# Fitting a minibinder to the loops and strands of GldH

A binder for this site on the gliding motility lipoprotein GldH, from Pelobium manganitolerans, has to satisfy two kinds of chemistry at once. Loops present aromatic and aliphatic side chains, while the neighboring strands carry positive and negative charges close together. The binding labels used here rest on computed assessments of predicted structures, so neither structures nor outcomes are measurements.

Target sequence, possibly one domain of the protein: MKRLIYLTPLLALQACMDPKVKVDTYEAIPKQNWTYINPIKATINVTDSTQAYNIYVNFRHTADYKYSNIWLRFHIIGPQQKDIPVRQEFQLAMNDGQWLGTGSGQLFTYQLIYKENYKFASTGKYTLIVEQNMRDNPLKAISDVGIYVEEASVN

Starting binder, a minibinder of 66 residues: EKFTADDHELVKEGAESDDADEIREGKAIAERLLAELDEEGNPELDDIKAYYRKMLAKLIAREAAQ

Co-folded model of the target and the binder:
Amino acid sequence: MKRLIYLTPLLALQACMDPKVKVDTYEAIPKQNWTYINPIKATINVTDSTQAYNIYVNFRHTADYKYSNIWLRFHIIGPQQKDIPVRQEFQLAMNDGQWLGTGSGQLFTYQLIYKENYKFASTGKYTLIVEQNMRDNPLKAISDVGIYVEEASVN
Amino acid sequence: EKFTADDHELVKEGAESDDADEIREGKAIAERLLAELDEEGNPELDDIKAYYRKMLAKLIAREAAQ
């Protein structure tokens, strides 16, 4: 074992960050059992209220997921903004049962579109919240959930 | 009988509300859920029970402050 090999840090992963990506989280769901009491949260600091953003859910389920869809509930909490929760349905499988997500091993990965070209009402710190809104609690076979926010391309 | 995501939201809203009707509704839902969970006795749900016991305590306190 050469000591210099340890100086080639796996931290090189930081060099792959896209500067327009403001939030990119993935949180492992304990025991792959997503409950109503485990909301997924992320924060974004908005410094320019004229900037538009695209907001997605990073979502990964196992092959054992039993539905072709998922209902999610969303909150956007921030300065001078009343929280009005929004429910939205996402298709996860084609009618023939094939998963729409990208398969890797036993996992299927998605970026589910929540909002495109969204402008926050004012500058400040915002908390984005995603909750599962299925009738199962826990909702089984959910591996990871996160939030992805990027600047929309129109400068 | 079946506890829903809307029921969960109403419990949370009641626990943070100043509206007596919202507090009462959230409390009733939390009481019903805890009674069902206690009857079922599934230890895998203990973290869920603990959460709603905490929420019920908040609801009782807010109701008393009305």

At the start, the binder's first helix spans both regions. Its Ala5 and His8 hydrogen-bond with target Tyr36, its Asp6 forms salt bridges with target Arg73 and Arg87, and its Lys12 pairs with target Glu131. The binder's third helix gathers around target Ile37. Each step mutates the baseline, the best design so far, and is compared with it.

## Helix 1 and the N-terminal loop

Step 1 combines F3L and E9M, and the predicted effect is negative. In the baseline, binder Phe3 in the N-terminal loop rests on target Tyr36, while Glu9 on helix 1 lies against target Arg73, close to the like charge of target Glu131. The variant cannot be placed on the target with confidence, so its contacts are unknown and neither mutation can be singled out. Both are dropped.

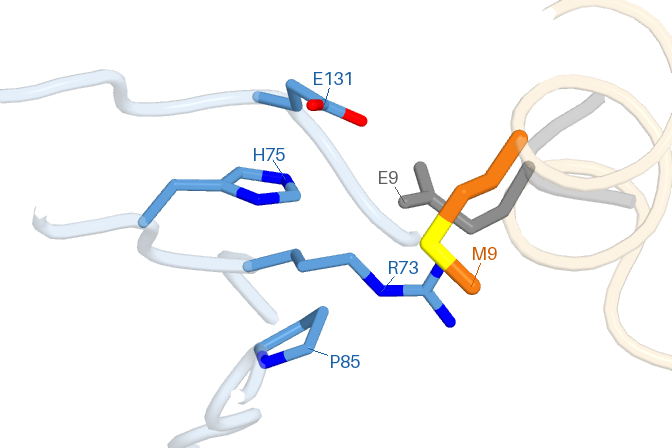
E9M beside target Arg73, His75, Pro85 and Glu131, with the old side chain in gray, the new one in orange and target residues in blue. Here and below, any dashes link polar atoms that lie close in one sampled model; the description keeps to bonds found in a majority of the models.

Step 2 makes E9Y, with essentially no predicted effect. The tyrosine keeps the contact with target Arg73, extends to His75 and Pro85, and removes the negative charge near Glu131. These apparent gains may be offset by losing an acid next to the positive Arg73. Glu9 stays.

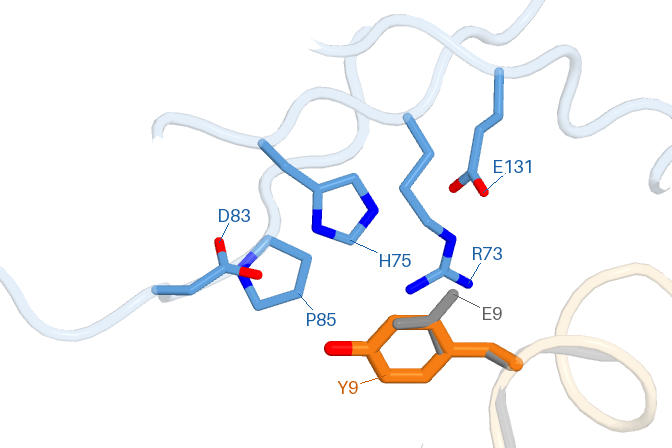
E9Y with target Arg73, His75, Asp83, Pro85 and Glu131.

In step 3, K2E leaves the predicted stability of the complex about where it was. Binder Lys2 only grazes target Arg135 and Asp136, and the glutamate only grazes Arg135. A charge reversal at such a loosely engaged loop position probably matters little, and it is not adopted.

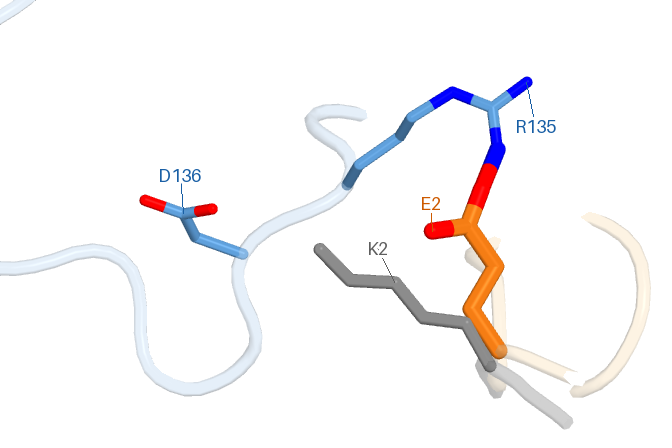
K2E near target Arg135 and Asp136.

## Around target Tyr36 and Ile37

Step 4 pairs D47E with I48Q on helix 3 and is predicted to stabilize the complex. Binder Asp47 scarcely reaches target Ile37, whereas the longer glutamate settles against it. Gln48 preserves the Ile37 contact made by isoleucine, adds target Thr35 and hydrogen-bonds to target Asn137. Glutamine plausibly suits this border, since its methylenes can cover a nonpolar neighbor while its amide meets a polar one. The mutations share the credit, and both enter the baseline.

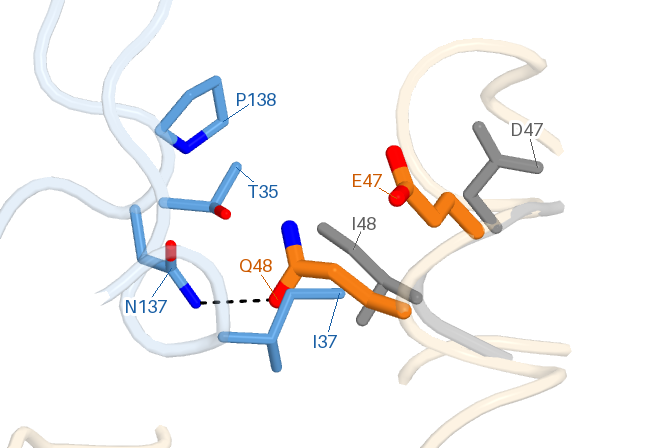
D47E and I48Q with target Thr35, Ile37, Asn137 and Pro138.

Step 5 tests F3L alone, and its predicted effect is negative. Leucine still touches target Tyr36, but a flat phenyl ring probably fits that aromatic partner better than a branched chain does. This suggests that F3L contributes to the result of step 1. The binder keeps Phe3.

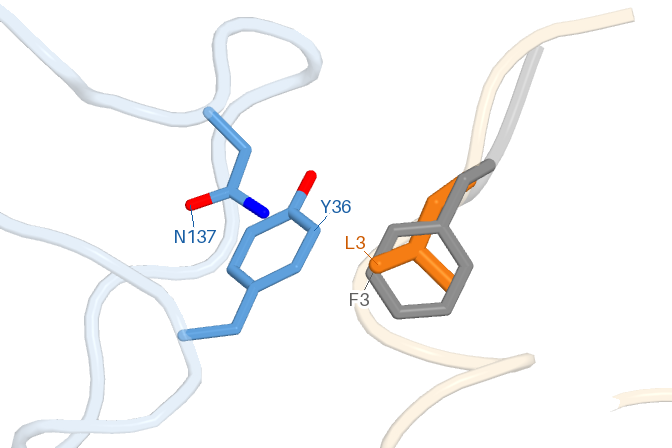
F3L beside target Tyr36 and Asn137.

Y51Q, in step 6, is predicted to destabilize the complex greatly. Like the tyrosine, the glutamine on helix 3 contacts target Ile37. Elsewhere in the binder, Glu47 loses Ile37, Met55 gains it, and Glu9 picks up a hydrogen bond to target His75. The likely cost is the broad ring, which covers a hydrophobic side chain better than a slim, polar one can. Tyr51 is retained.

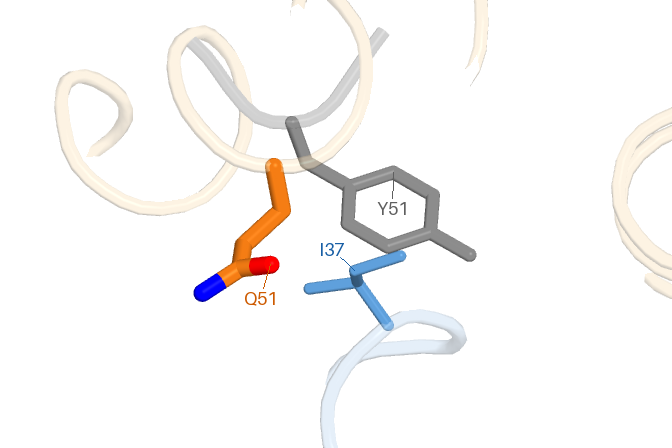
Y51Q next to target Ile37.

## The polar side chains of helix 1

Step 7 introduces D6H and H8K, with a strongly negative predicted effect. The baseline uses Asp6 to bridge target Arg73 and Arg87, and His8 to hydrogen-bond to the backbone of target Tyr36 while nestling against Tyr36 and Ile37. No reliable binding arrangement emerges for the variant. Histidine lacks the negative charge that arginines attract, and lysine lacks a compact ring, so either change could be responsible. Neither is kept.

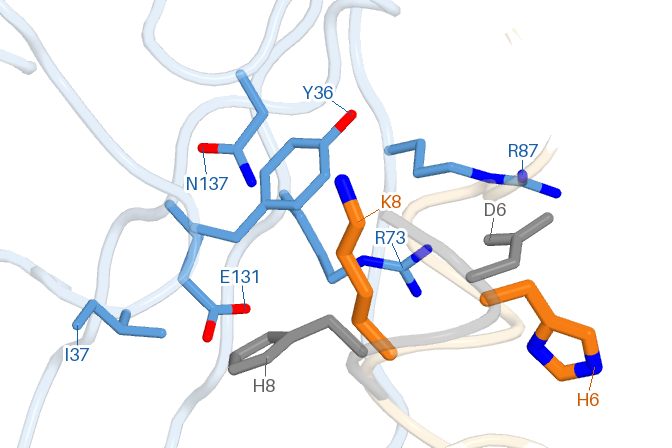
D6H and H8K, laid onto the baseline pose, with target Tyr36, Ile37, Arg73, Arg87, Glu131 and Asn137.

Step 8 makes E9R, which is predicted to destabilize the complex. The mutation trades one like-charge neighbor for another: Glu9 sits near target Glu131, and Arg9 sits near target Arg73. The salt bridge from binder Lys12 to Glu131 also disappears. Since neutral tyrosine is tolerated here, the added positive charge is the likelier problem than the lost acid. The baseline is unchanged.

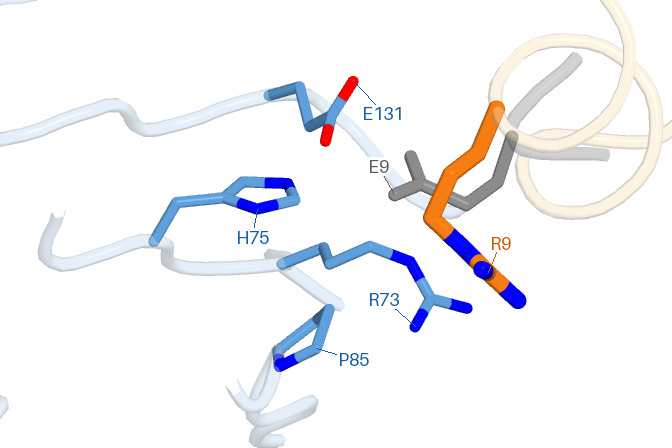
E9R among target Arg73, His75, Pro85 and Glu131.

For H8L, in step 9, the predicted effect is large and negative. Leucine still lies against target Tyr36 and Ile37, but its hydrocarbon side chain cannot make histidine's hydrogen bond to the Tyr36 backbone. Covering a backbone polar group without giving it a partner is generally costly, which may explain the result. His8 remains.

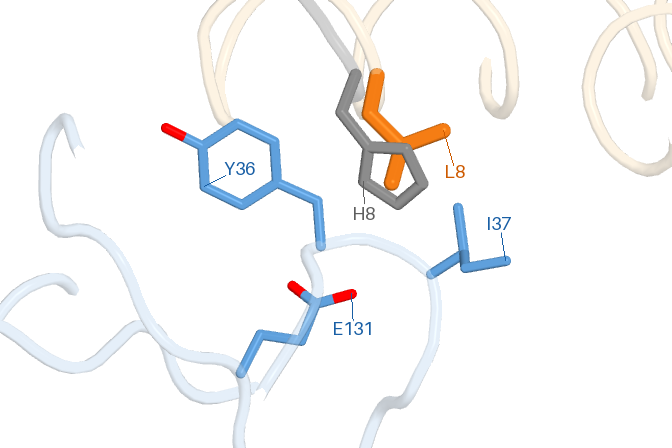
H8L with target Tyr36, Ile37 and Glu131.

## Helix 3 and its surroundings

Step 10 brings E44T, and the predicted effect is positive. Binder Glu44, in the loop leading into helix 3, has no consistent partner on the target. Threonine tucks against target Thr35 and Pro138, although binder Gln48 gives up its own Thr35 contact. A short side chain bearing a methyl group seems better suited to these uncharged neighbors than a long, mobile acid. Thr44 joins the baseline.

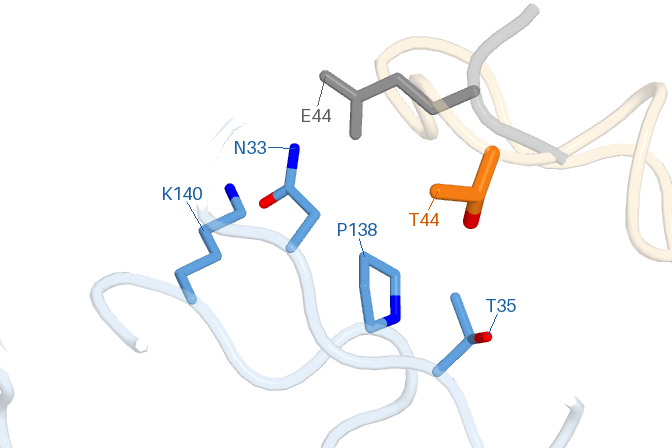
E44T near target Asn33, Thr35, Pro138 and Lys140.

Together, E9D and Y52K in step 11 are predicted to destabilize the complex severely. In this baseline, Glu9 touches target Arg73 and hydrogen-bonds to His75, still near Glu131, while Tyr52 on helix 3 leans on target Ile37. The variant's placement is too uncertain to read contacts from. Aspartate shortens the reach of position 9, and lysine puts a charge beside a hydrophobic patch, but their effects cannot be separated. Both are discarded.

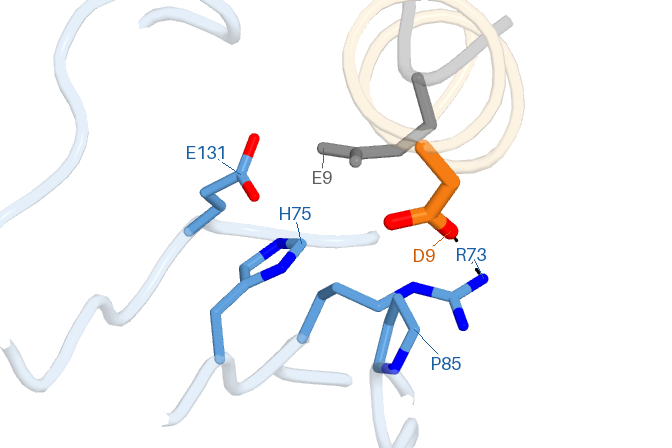
E9D with target Arg73, His75, Pro85 and Glu131.

Step 12 makes L45F near the start of helix 3, with a large negative predicted effect. Neither side chain holds a lasting contact with the target, yet neighboring binder Thr44 loses both target Thr35 and Pro138. The bulkier ring may disturb the binder's own packing and shift that loop. Leu45 stays.

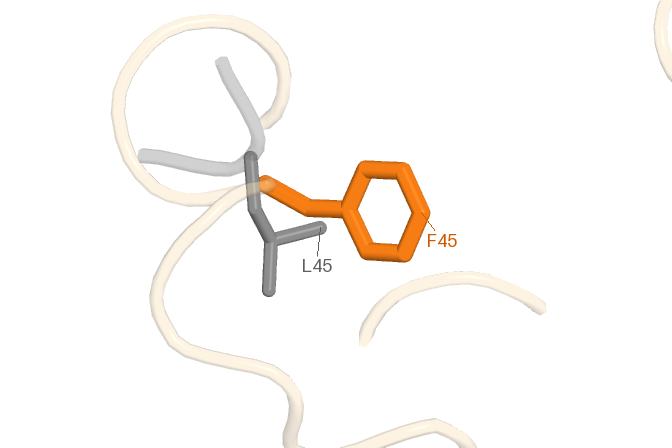
L45F, with no target residue close enough to be drawn.

Step 13 combines Y51V and Y52I and is predicted to be strongly destabilizing. Both binder tyrosines contact target Ile37 in the baseline, and their replacement leaves no dependable model of the complex. Valine and isoleucine are hydrophobic, but they are shorter and branched at the beta carbon, so they may lack the necessary reach or support the helix less well. The individual contributions are unknown, and the tyrosines are retained.

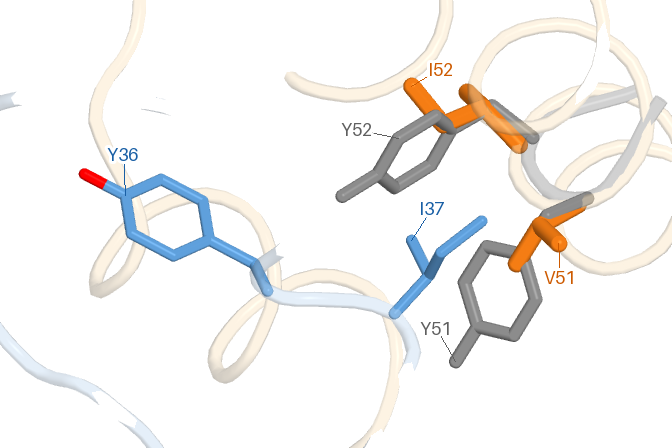
Y51V and Y52I, laid onto the baseline pose, beside target Tyr36 and Ile37.

In step 14, L33I on helix 2 is predicted to stabilize the complex. This binder position has no stable target contact before or after. Binder Gln48 regains target Thr35, while Glu47 loses target Ile37. That exchange does not clearly explain the gain, though an adjustment of packing within the binder is possible. Ile33 is carried forward.

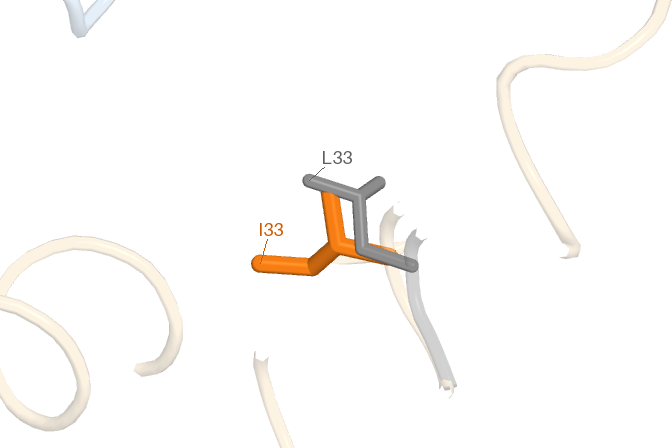
L33I, with no target residue near enough to appear.

## Helix 1 and the approach to helix 3

Step 15 joins E9F with N42D, and the predicted effect is negative. Like the earlier tyrosine, Phe9 extends from target Arg73 to His75 and Pro85. In the binder loop before helix 3, Asn42 brushes target Asn137 and Pro138, whereas aspartate keeps no regular contact. Binder Thr44 also loses target Thr35 and Pro138, although Glu47 recovers Ile37. The neutral result for tyrosine casts suspicion on N42D, but neither mutation is isolated, and neither is kept.

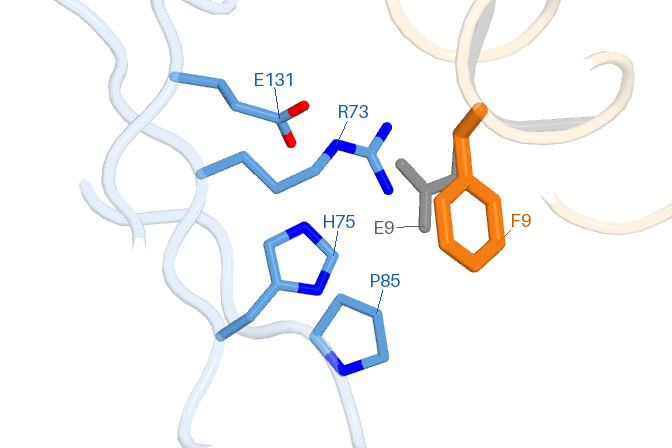
E9F beside target Arg73, His75, Pro85 and Glu131.

D6N and H8I, in step 16, are predicted to destabilize the complex greatly. No trustworthy pose is found. Asparagine removes the charge that pairs binder Asp6 with target Arg73 and Arg87, and isoleucine cannot reproduce the His8 hydrogen bond to target Tyr36. Given the result for H8L, the change at position 8 might be enough by itself, so the importance of Asp6 remains an inference. Both original residues stay.

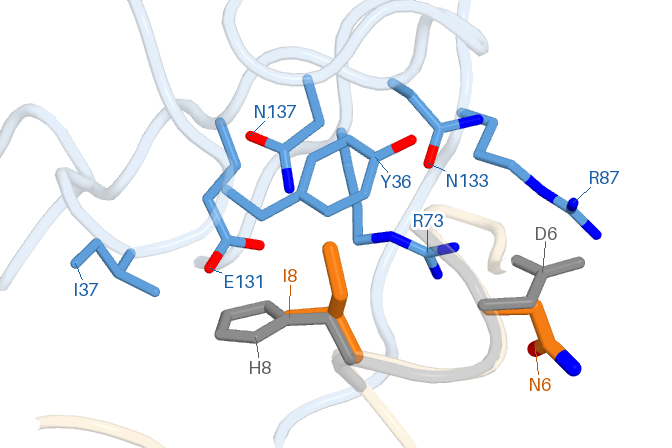
D6N and H8I, laid onto the baseline pose, with target Tyr36, Ile37, Arg73, Arg87, Glu131, Asn133 and Asn137.

Step 17 repeats L45F, now alongside Ile33, and the predicted effect is negative, though milder than in step 12. Where leucine has no regular partner, the ring just skims target Asn137 and Pro138. Binder Thr44 again loses target Thr35, which supports the idea that bulk here displaces its neighbor. The mutation is dropped.

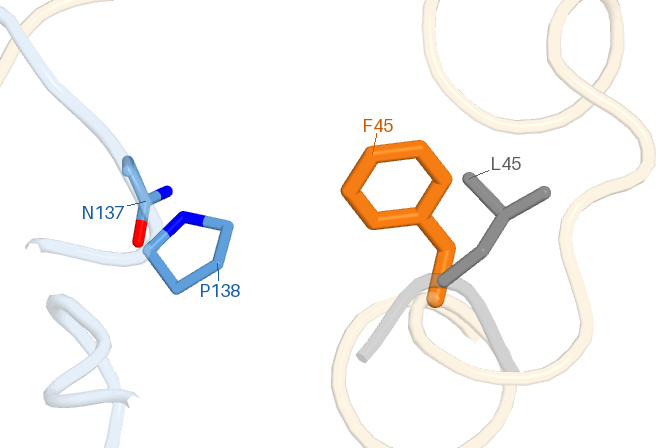
L45F near target Asn137 and Pro138.

Step 18 makes A5Y on helix 1, with a strongly negative predicted effect. Tyrosine preserves alanine's backbone hydrogen bond to target Tyr36 and its contacts with Tyr36 and Asn133. It also reaches target Arg73 and Glu131, hydrogen-bonding to the latter. However, binder Asp6 loses its salt bridge to Arg87, Glu9 leaves Arg73, and Thr44 leaves Thr35. The large ring probably wedges into a space that fits a methyl group, gaining contacts at its neighbors' expense. Ala5 is retained.

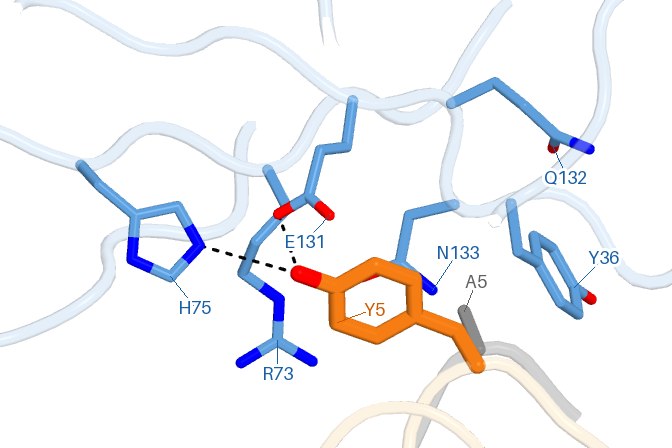
A5Y with target Tyr36, Arg73, His75, Glu131, Gln132 and Asn133.

## The assembled interface

The best design is the baseline established in step 14, carrying L33I, E44T, D47E and I48Q. It is predicted to form a far more stable complex than the starting binder, and its interface is modelled with confidence.

Final binder: EKFTADDHELVKEGAESDDADEIREGKAIAERILAELDEEGNPTLDEQKAYYRKMLAKLIAREAAQ

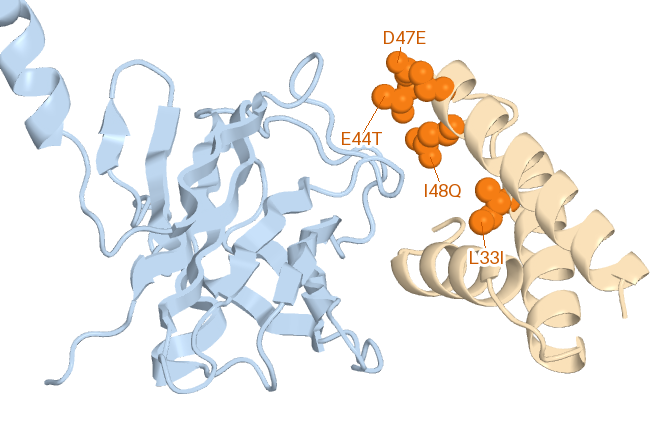
The whole final complex, with the target in pale blue, the binder in pale orange and side chains that differ from the start as orange spheres.

## What GldH wants from a binder

The predictions favor a close fit around target Tyr36 and Ile37. On the binder, that means an aromatic ring at position 3, a small side chain at 5, and a histidine at 8 that both packs and hydrogen-bonds to the target backbone. They also favor tyrosine at 51 and probably at 52, although Tyr52 is never changed alone.

Across the target's strands, the favored designs pair binder Asp6 with Arg73 and Arg87, and binder Lys12 with Glu131, though neither residue is tested in isolation. Position 9 accepts glutamate or tyrosine. Near target Thr35, Asn137 and Pro138, the predictions favor a compact threonine at 44 and a hydrogen-bonding glutamine at 48, the latter introduced together with Glu47. Isoleucine at 33 appears to help indirectly.

The changes to avoid, by these predictions, are bulky rings at binder positions 5 and 45, arginine at 9, a purely nonpolar replacement for His8, and loss of the rings at 3 and 51. A new contact appears worth having only if the surrounding fit survives it.